Engineer: The starting design is an antibody Fv against the transcriptional regulator MraZ from Caldicellulosiruptor saccharolyticus.

Target: MLIGEYKHVVDNKGRVTLPSKFREELGEKFILTKGLDNCLFGYSLKEWAVLEEKLKKLPLTSKDARAFLRFFFAGACECEVDKQGRILIPQNLREYANLQKEVFIIGVMTRIEIWSEENWQREMADESLSVEKIAQKMEELGI

Starting design: VH: EVQLVESGGGLVQPGGSLRLSCAASGYTSIVAVINWVRQAPGKGLEWMGWIKVFDSYTIYADSVKGRFTFSLDTSKSTAYLQMNSLRAEDTAVYYCARELNPHVLYYWGQGTLVTVSS VL: DIQMTQSPSSLSASVGDRVTITCKASQNINSNLAWYQQKPGKAPKALIYSADTLHSGVPYRFSGSGSGTDFTLTISSLQPEDFATYYCQQSYRKRLTFGQGTKVEIK

Predicted starting complex, target first:
């Protein structure tokens, strides 16, 4: 299970060191793709296979489902963790998530998320994501 | 482990057609990017293009555009290279390769020989 | 397309020698360069990506360096299994380009 928040730096080649706990869970090879709020999602190959099977069942008659699948899969790539525990983030994904130097790497149960510092700060300051509103949404989901 | 096996090579006359197969096994995923690379006898590697498994989006090298077509059968985990209007200069070993990291050809098949001769 | 030019075209060396191969890109590719080894009758084997990063299982005697337009592959102490042809490849654009290759032969 992926948990925690870590601050790291993307180098001028687009590499970032993964936290050691995340390296163990992701494995030597993993999938990196666009996330939903100008961030990136990363999945182990095992978790990616589970996700692929679920998303194949989306109704292709839905325009929104097709748009999401194109967004999510067309930019996805299989990546390698190097011997120093670094990953290379593709340029198109760095541009999508505005990754320049300082980034936050977040564990969210079955995935990691990679955020620019600016986008992470904006996400945490968003009034719609206040603790009170989050607590309300959790109650609606039965948590 | 990911494994790729090309097949379908052989002798063909100029102007003829041939379809090559690239069968994948081991870990498979719709995020794969399959490249075709050829090598004429005694020559270097020539990139021919790639196809994304997810949506069949395809980029061709100029040298093969219009004559060669990439396609997929995801139910068989197989990529295809259709070659038409073959010429003597198309004589080569044809490889398929799958990417690991963007546009880095990490997984390779053993190749299949195509000979174009009268 | 981005042209990749390797030097030398071939070289002769002995076991234990330090070997350096260069690759020059026709335009800035940052660090988006891969190196491959190919033995006669075999498929290429990926050695290095991102100019300097070894793939898993590649011996540490191989190293890569460079950025922009000028890149090198170095074998610090040549072994018998290293006699092969080496190719660079730019991974910067959607249309991939290989160098013409460098053959490393036994002296």
């Amino acid at each position: 299970m992926l948990i925690g928040e870590y601050k790291h730096v993307v180098d001028n080649k687009g590499r970032v060191t993964l936290p050691s706990k995340f390296r163990e869970e992701l494995g030597e090879k993993f999938i990196l793709t666009k996330g939903l709020d100008n961030c990136l999602f990363g999945y182990s190959l095992k978790e990616w296979a589970v996700l692929e099977e679920k998303l194949k069942k989306l109704p292709l008659t839905s325009k929104d489902a097709r748009a999401f699948l194109r967004f999510f899969f067309a930019g996805a790539c299989e990546c390698e963790v190097d011997k120093q525990g670094r990953i290379l983030i593709p340029q198109n994904l760095r541009e999508y998530a505005n990754l320049q130097k300082e980034v936050f790497i977040i564990g969210v149960m079955t995935r990691i998320e990679i955020w620019s510092e600016e986008n992470w700060q904006r996400e945490m300051a968003d009034e719609s994501l206040s603790v009170e509103k989050i607590a309300q949404k959790m109650e609606e989901l039965g948590i | 482990e990911v494994q790729l096996v090309e097949s379908g090579g052989g002798l063909v006359q100029p102007g003829g057609s041939l379809r090559l197969s690239c069968a994948a096994s081991g870990y498979t995923s719709i995020v794969a990017v399959i490249n075709w690379v050829r090598q004429a006898p005694g020559k270097g590697l020539e990139w021919m293009g790639w196809i994304k498994v997810f949506d069949s989006y395809t980029i061709y090298a100029d040298s093969v555009k219009g004559r060669f077509t990439f396609s997929l059968d995801t139910s068989k985990s197989t990529a295809y290279l259709q070659m038409n209007s073959l010429r003597a200069e198309d004589t080569a070993v044809y490889y398929c390769a799958r990417e690991l990291n963007p546009h880095v050809l990490y997984y390779w098949g053993q190749g299949t020989l195509v000979t174009v001769s009268s | 397309d981005i042209q990749m030019t390797q030097s030398p075209s071939s070289l002769s060396a002995s076991v234990g020698d330090r070997v350096t191969i260069t690759c020059k890109a026709s335009q800035n590719i940052n660090s988006n360069l891969a190196w491959y080894q190919q033995k006669p009758g075999k498929a290429p084997k990926a050695l290095i990506y991102s100019a300097d990063t070894l793939h898993s299982g590649v011996p540490y005697r191989f190293s890569g360096s460079g950025s922009g337009t000028d890149f090198t592959l170095t074998i610090s102490s040549l072994q018998p299994e290293d006699f092969a042809t080496y190719y660079c490849q730019q991974s910067y654009r959607k249309r991939l380009t290989f160098g013409q290759g460098t053959k490393v032969e036994i002296k």

How does it sit?

Analyst: Numbering each chain sequentially, heavy-chain CDR-H3 lies along the target strand carrying Glu78 and Glu80, while CDR-H1 and CDR-H2 meet helices around target Glu52 and Phe73. Light-chain CDR-L2 faces target Lys13 and Arg15. Every structure here is predicted, and each outcome comes from comparing computed interfaces, with nothing measured.

Engineer: Light-chain Asp52 forms salt bridges with target Lys13 and Arg15. What does aspartate 52 to tyrosine do?

Analyst: The mutant ranks far lower than the starting design and has no reliable pose. Losing the negative charge beside two basic residues is the likely cause.

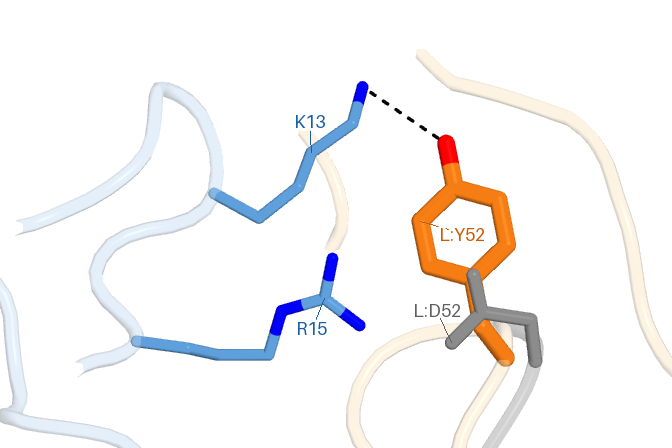
Light-chain aspartate 52 to tyrosine beside target Lys13 and Arg15, with the old side chain gray, the new orange and target residues blue. Here and below, any dashes link polar atoms that lie close in one sampled model; the discussion ignores those that don't recur across predictions.

Engineer: And heavy-chain leucine 100 to histidine? The leucine rests against target Lys29, Glu78, Cys79 and Glu80.

Analyst: Computed binding goes down sharply, and placement becomes uncertain. A polar ring may fit poorly where leucine lay.

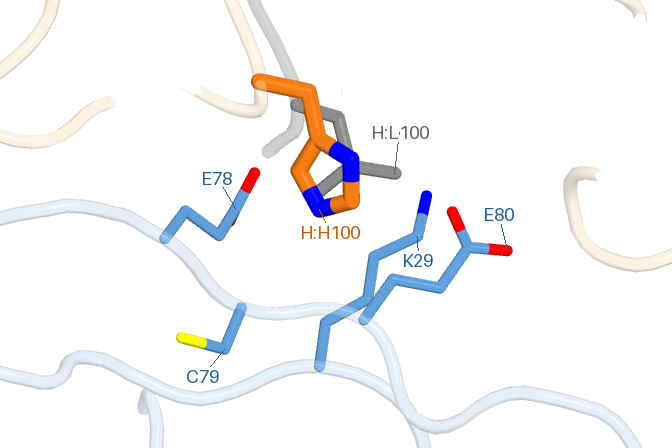
Heavy-chain leucine 100 to histidine, with target Lys29 and Glu78 through Glu80.

Engineer: Take heavy-chain isoleucine 30 to valine and tyrosine 106 to asparagine, with light-chain leucine 54 to histidine. The isoleucine contacts target Glu52 and Phe73; the others graze target Lys29 and Lys83, respectively.

Analyst: This is predicted to bind far worse. Without a dependable pose, no single substitution can be blamed.

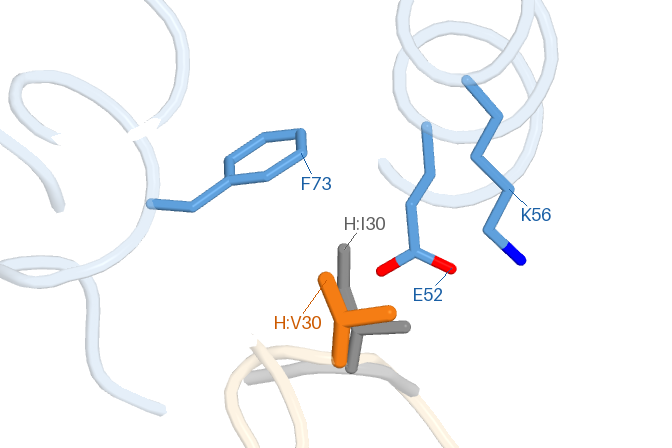
Heavy-chain isoleucine 30 to valine, near target Glu52, Lys56 and Phe73.

Engineer: What about heavy-chain phenylalanine 54 to lysine and tyrosine 107 to aspartate, plus light-chain threonine 53 to isoleucine? On the target, the phenylalanine covers Leu69, Arg70 and Phe73, the tyrosine brushes Lys29 and Glu78, and the threonine meets Asp82.

Analyst: The modelled interface deteriorates severely, leaving no convincing arrangement. Charge on a largely hydrophobic patch may contribute.

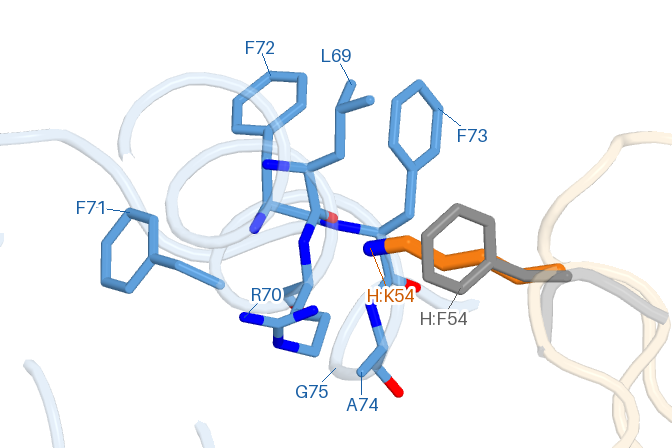
Heavy-chain phenylalanine 54 to lysine, overlaid on the earlier pose beside target Leu69 through Gly75.

Engineer: Back at the salt bridges to target Lys13 and Arg15, how does light-chain aspartate 52 to serine fare?

Analyst: It ranks far lower. Serine keeps only a hydrogen bond to target Lys13. With small and large neutral replacements both failing, charge probably matters.

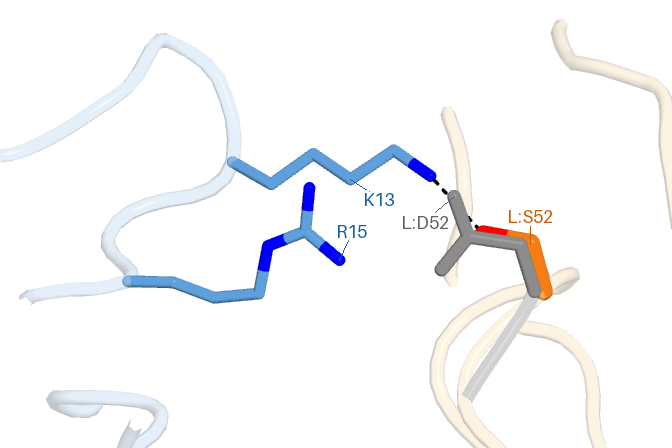
Light-chain aspartate 52 to serine, with target Lys13 and Arg15.

Engineer: Consider heavy-chain leucine 100 to valine and proline 102 to glutamine, with light-chain serine 50 to glycine. The leucine lies along the target strand, the proline touches target Cys77 and Pro90, and the serine skims target Lys13 and Leu88.

Analyst: The modelled interface improves, making this the best design so far. Valine retains target Lys29 and Glu78, while glutamine keeps Pro90 and hydrogen-bonds to target Asn92. Heavy-chain Tyr106 also settles against target Lys29. The added bond may help, but no substitution is isolated.

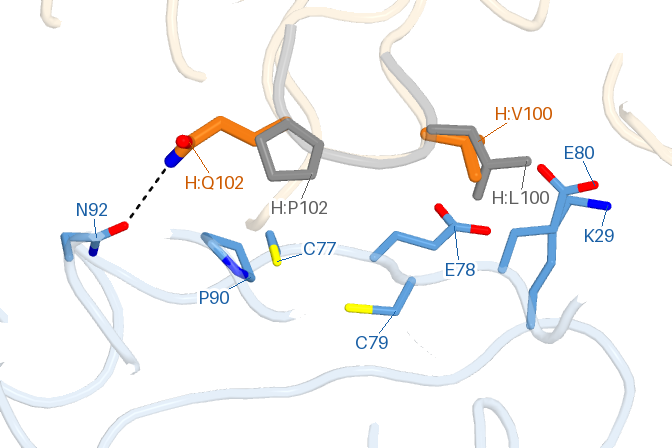
Heavy-chain leucine 100 to valine and proline 102 to glutamine, with target Lys29, Glu78, Pro90 and Asn92.

Engineer: Building on that, what of light-chain asparagine 32 to methionine? The asparagine has no lasting target contact.

Analyst: Computed binding is essentially unchanged, so asparagine stays. Methionine reaches target Leu88, apparently to little benefit.

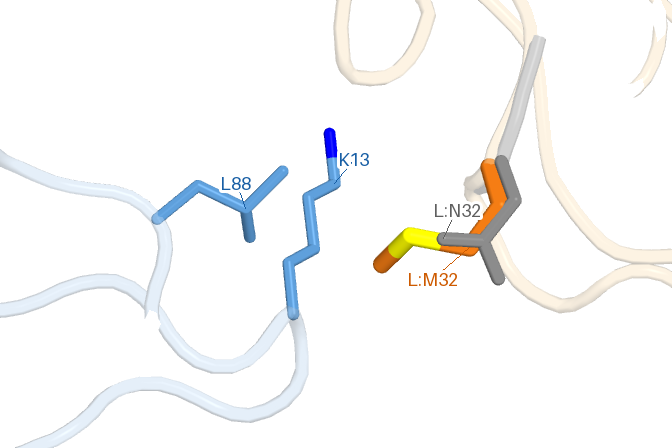
Light-chain asparagine 32 to methionine, near target Lys13 and Leu88.

Engineer: How about heavy-chain tyrosine 27 to methionine, phenylalanine 54 to methionine and arginine 98 to isoleucine? The originals respectively touch target Leu45, cover the Phe73 patch and pair with Glu78.

Analyst: Together they are predicted to diminish binding greatly. Target Leu45 stays in contact, but heavy-chain Met54 reaches only Phe73 and the salt bridge disappears. Either loss could matter.

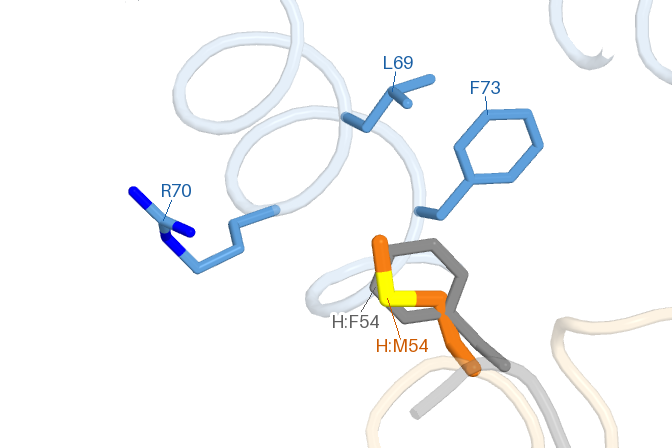
Heavy-chain phenylalanine 54 to methionine, with target Leu69, Arg70 and Phe73.

Engineer: And heavy-chain serine 29 to histidine, isoleucine 30 to arginine and asparagine 101 to phenylalanine? Serine hydrogen-bonds to target Trp48 and Glu52, isoleucine meets Glu52 and Phe73, and asparagine bonds to Glu80 and the Glu78 backbone.

Analyst: The mutant ranks far lower and cannot be placed reliably. Bulkier side chains plausibly disrupt both hydrogen-bond networks.

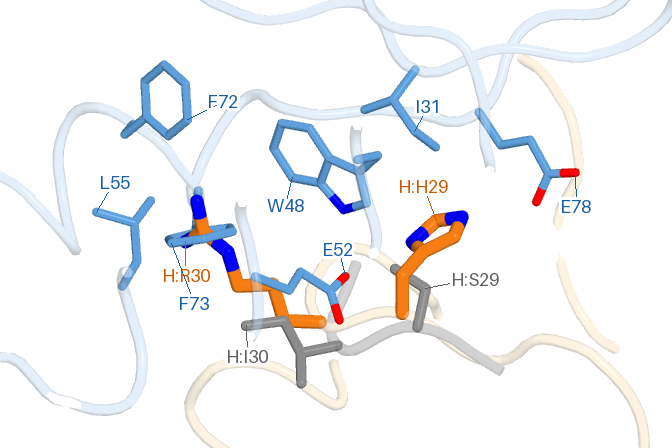
Heavy-chain isoleucine 30 to arginine and serine 29 to histidine, overlaid on the earlier pose near target Trp48, Glu52 and Phe73.

Engineer: What about heavy-chain isoleucine 30 to glycine alone, where the side chain leans on target Glu52 and Phe73?

Analyst: Computed binding goes up, and glycine is carried forward. Its backbone still bonds to target Glu52. Heavy-chain Tyr27 leaves target Leu45 for Ala49 and a hydrogen bond to Glu52, while heavy-chain Val31 gains target Ile31. Glycine may let the loop settle more snugly.

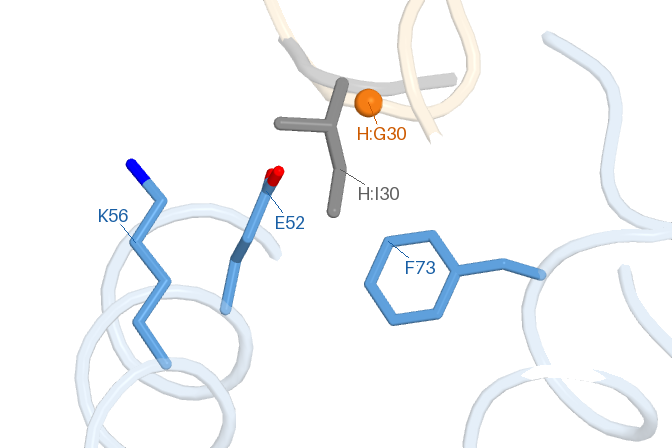
Heavy-chain isoleucine 30 to glycine, near target Glu52, Lys56 and Phe73.

Engineer: Take heavy-chain serine 56 to glycine, tyrosine 57 to arginine and tyrosine 106 to arginine. Only Tyr106 steadily touches the target, at Lys29.

Analyst: This is predicted to bind worse. Heavy-chain Arg106 forms a salt bridge with target Glu80, and heavy-chain Tyr107 bonds to target Lys29. However, light-chain Tyr49 and Ser56 lose Glu80, and heavy-chain Val100 loses Lys29. The new contacts seem to displace existing ones.

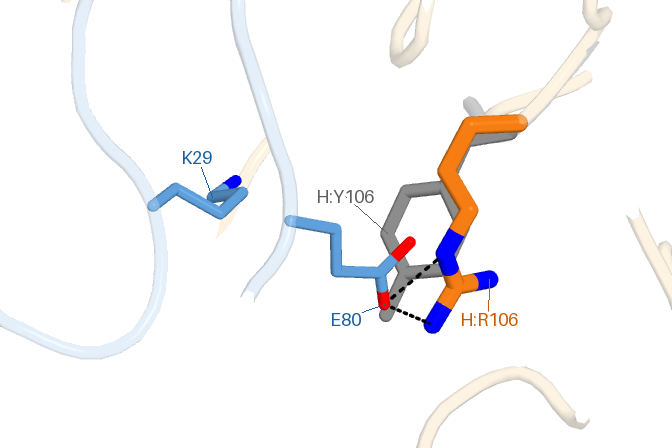
Heavy-chain tyrosine 106 to arginine, with target Lys29 and Glu80.

Engineer: What follows from heavy-chain tyrosine 27 to serine and valine 100 to isoleucine, plus light-chain glycine 50 to lysine? On the target, tyrosine contacts Ala49 and Glu52, valine meets Lys29 and Glu78, and glycine grazes Leu88.

Analyst: The modelled interface deteriorates markedly. Isoleucine covers more of the strand, but serine loses contact, the pose shifts, and heavy-chain Asn101 drops a bond to target Glu80. Lysine touches target Lys13 and Leu88 but sits near target Arg94, which may repel it.

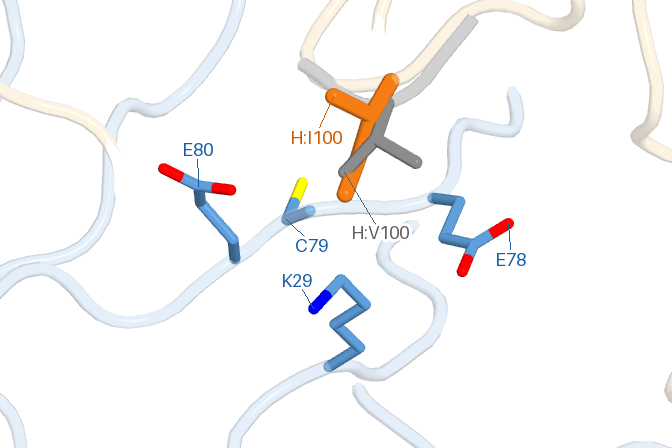
Heavy-chain valine 100 to isoleucine, with target Lys29 and Glu78 through Glu80.

Engineer: And heavy-chain glycine 30 to proline, valine 100 to tyrosine and tyrosine 107 to methionine? Glycine bonds to target Glu52, valine contacts Lys29 and Glu78, and the existing tyrosine brushes Lys29.

Analyst: Computed binding goes down steeply, with no trustworthy pose. Proline's missing backbone hydrogen or the new ring's bulk could be responsible.

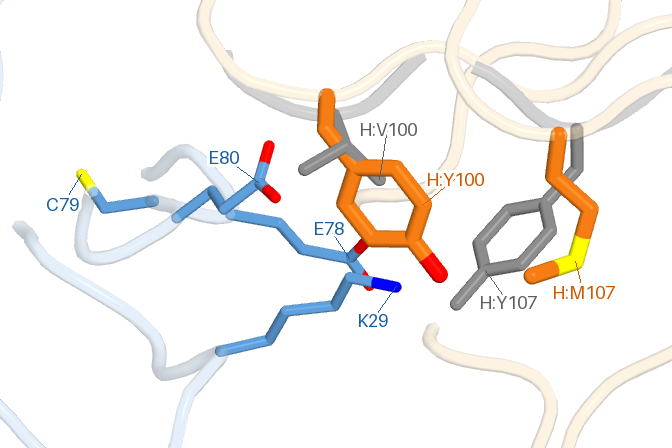
Heavy-chain valine 100 to tyrosine and tyrosine 107 to methionine, near target Lys29 and Glu78 through Glu80.

Engineer: Consider heavy-chain valine 100 to leucine and tyrosine 106 to glycine, with light-chain serine 56 to arginine. Valine and tyrosine touch target Lys29, valine also Glu78, and serine's backbone bonds to Glu80.

Analyst: The combination is predicted to boost binding and becomes the best design so far. Arginine keeps that bond, adding a salt bridge to target Glu28 and hydrogen bonds to the target backbone at Val81 and Asp82. Glycine makes no steady contact, but leucine regains target Glu80, and heavy-chain Tyr107 bonds to target Glu78. Arginine's reach probably helps, though the credit cannot be divided.

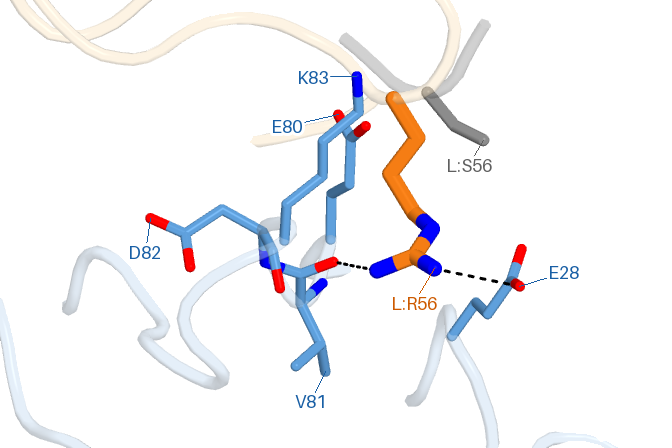
Light-chain serine 56 to arginine, with target Glu28 and Glu80 through Lys83.

Engineer: What about heavy-chain phenylalanine 54 to threonine and tyrosine 107 to tryptophan, with light-chain aspartate 52 to glycine? Their target partners are, respectively, Leu69 and Phe73, Lys29 and Glu78, and Lys13 and Arg15.

Analyst: It ranks far lower, and its placement is unresolved. Disturbing three separate patches is probably too much.

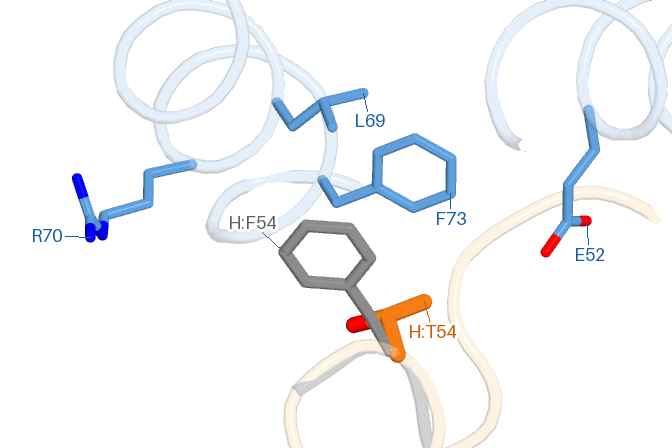
Heavy-chain phenylalanine 54 to threonine, overlaid on the earlier pose near target Leu69, Arg70 and Phe73.

Engineer: Heavy-chain Leu100 now touches target Lys29, Glu78 and Glu80. How does leucine 100 to valine do alone?

Analyst: It is predicted to bind much worse. Valine retains only target Glu80, heavy-chain Ser29 loses its bonds to target Trp48 and Glu52, and heavy-chain Tyr107 loses its bond to Glu78. Valine's earlier showing may have depended on the accompanying substitutions or on neighbors such as heavy-chain Tyr106.

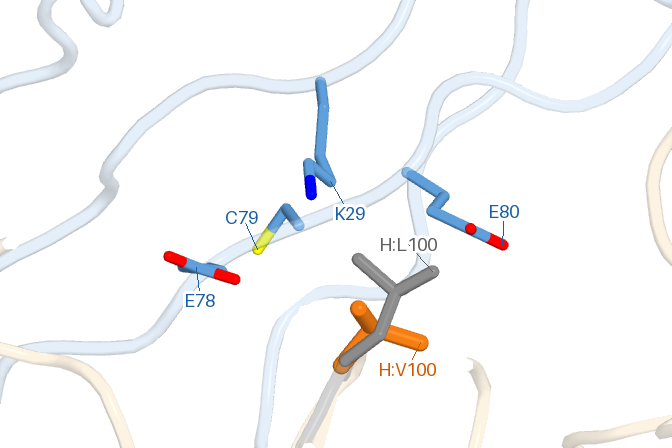
Heavy-chain leucine 100 to valine, with target Lys29 and Glu78 through Glu80.

Engineer: And heavy-chain leucine 100 to tyrosine, starting from those same leucine contacts?

Analyst: The modelled interface deteriorates greatly, with no credible pose. As with histidine, a ring seems ill suited here.

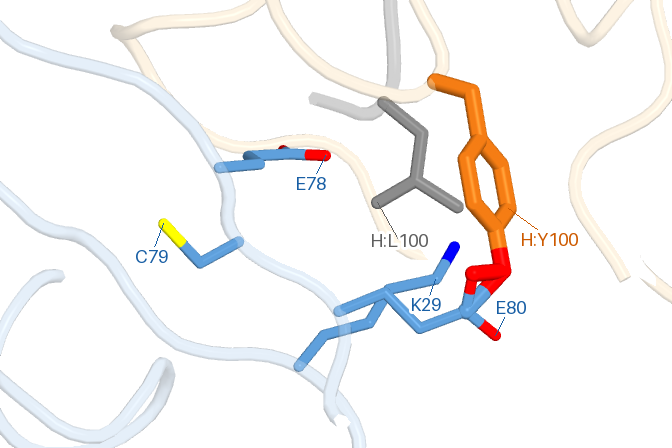
Heavy-chain leucine 100 to tyrosine, with target Lys29 and Glu78 through Glu80.

Engineer: Which design is best overall?

Analyst: The one carrying heavy-chain Gly30, Gln102 and Gly106 with light-chain Gly50 and Arg56. It ranks far higher than the start, and its interface is confidently predicted.

Final design: VH: EVQLVESGGGLVQPGGSLRLSCAASGYTSGVAVINWVRQAPGKGLEWMGWIKVFDSYTIYADSVKGRFTFSLDTSKSTAYLQMNSLRAEDTAVYYCARELNQHVLGYWGQGTLVTVSS VL: DIQMTQSPSSLSASVGDRVTITCKASQNINSNLAWYQQKPGKAPKALIYGADTLHRGVPYRFSGSGSGTDFTLTISSLQPEDFATYYCQQSYRKRLTFGQGTKVEIK

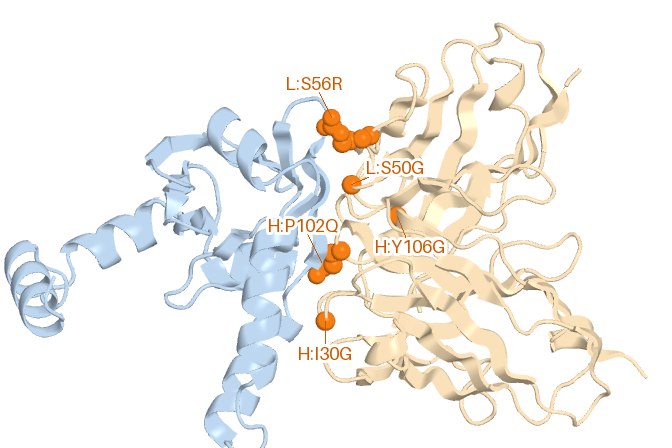
The final complex, with the target pale blue, the binder pale orange and side chains differing from the start as orange spheres.

Engineer: What does this target want from a binder?

Analyst: The predictions most clearly favor acidic light-chain Asp52 facing target Lys13 and Arg15, aliphatic heavy-chain Leu100 on the strand, and tiny heavy-chain Gly30 beside target Glu52.

Evidence from combined substitutions is less certain. It favors aromatic heavy-chain Phe54 on target Leu69 and Phe73, with heavy-chain Arg98 and light-chain Arg56 pairing with target Glu78 and Glu28, respectively. It also supports hydrogen bonding from heavy-chain Tyr27, Ser29, Asn101, Gln102 and Tyr107.

The predictions argue against neutralizing light-chain position 52, putting rings at heavy-chain position 100 or shortening that leucine in the final design. More tentatively, they discourage positive charge near target Arg94 and new contacts that displace the existing partners of target Glu80.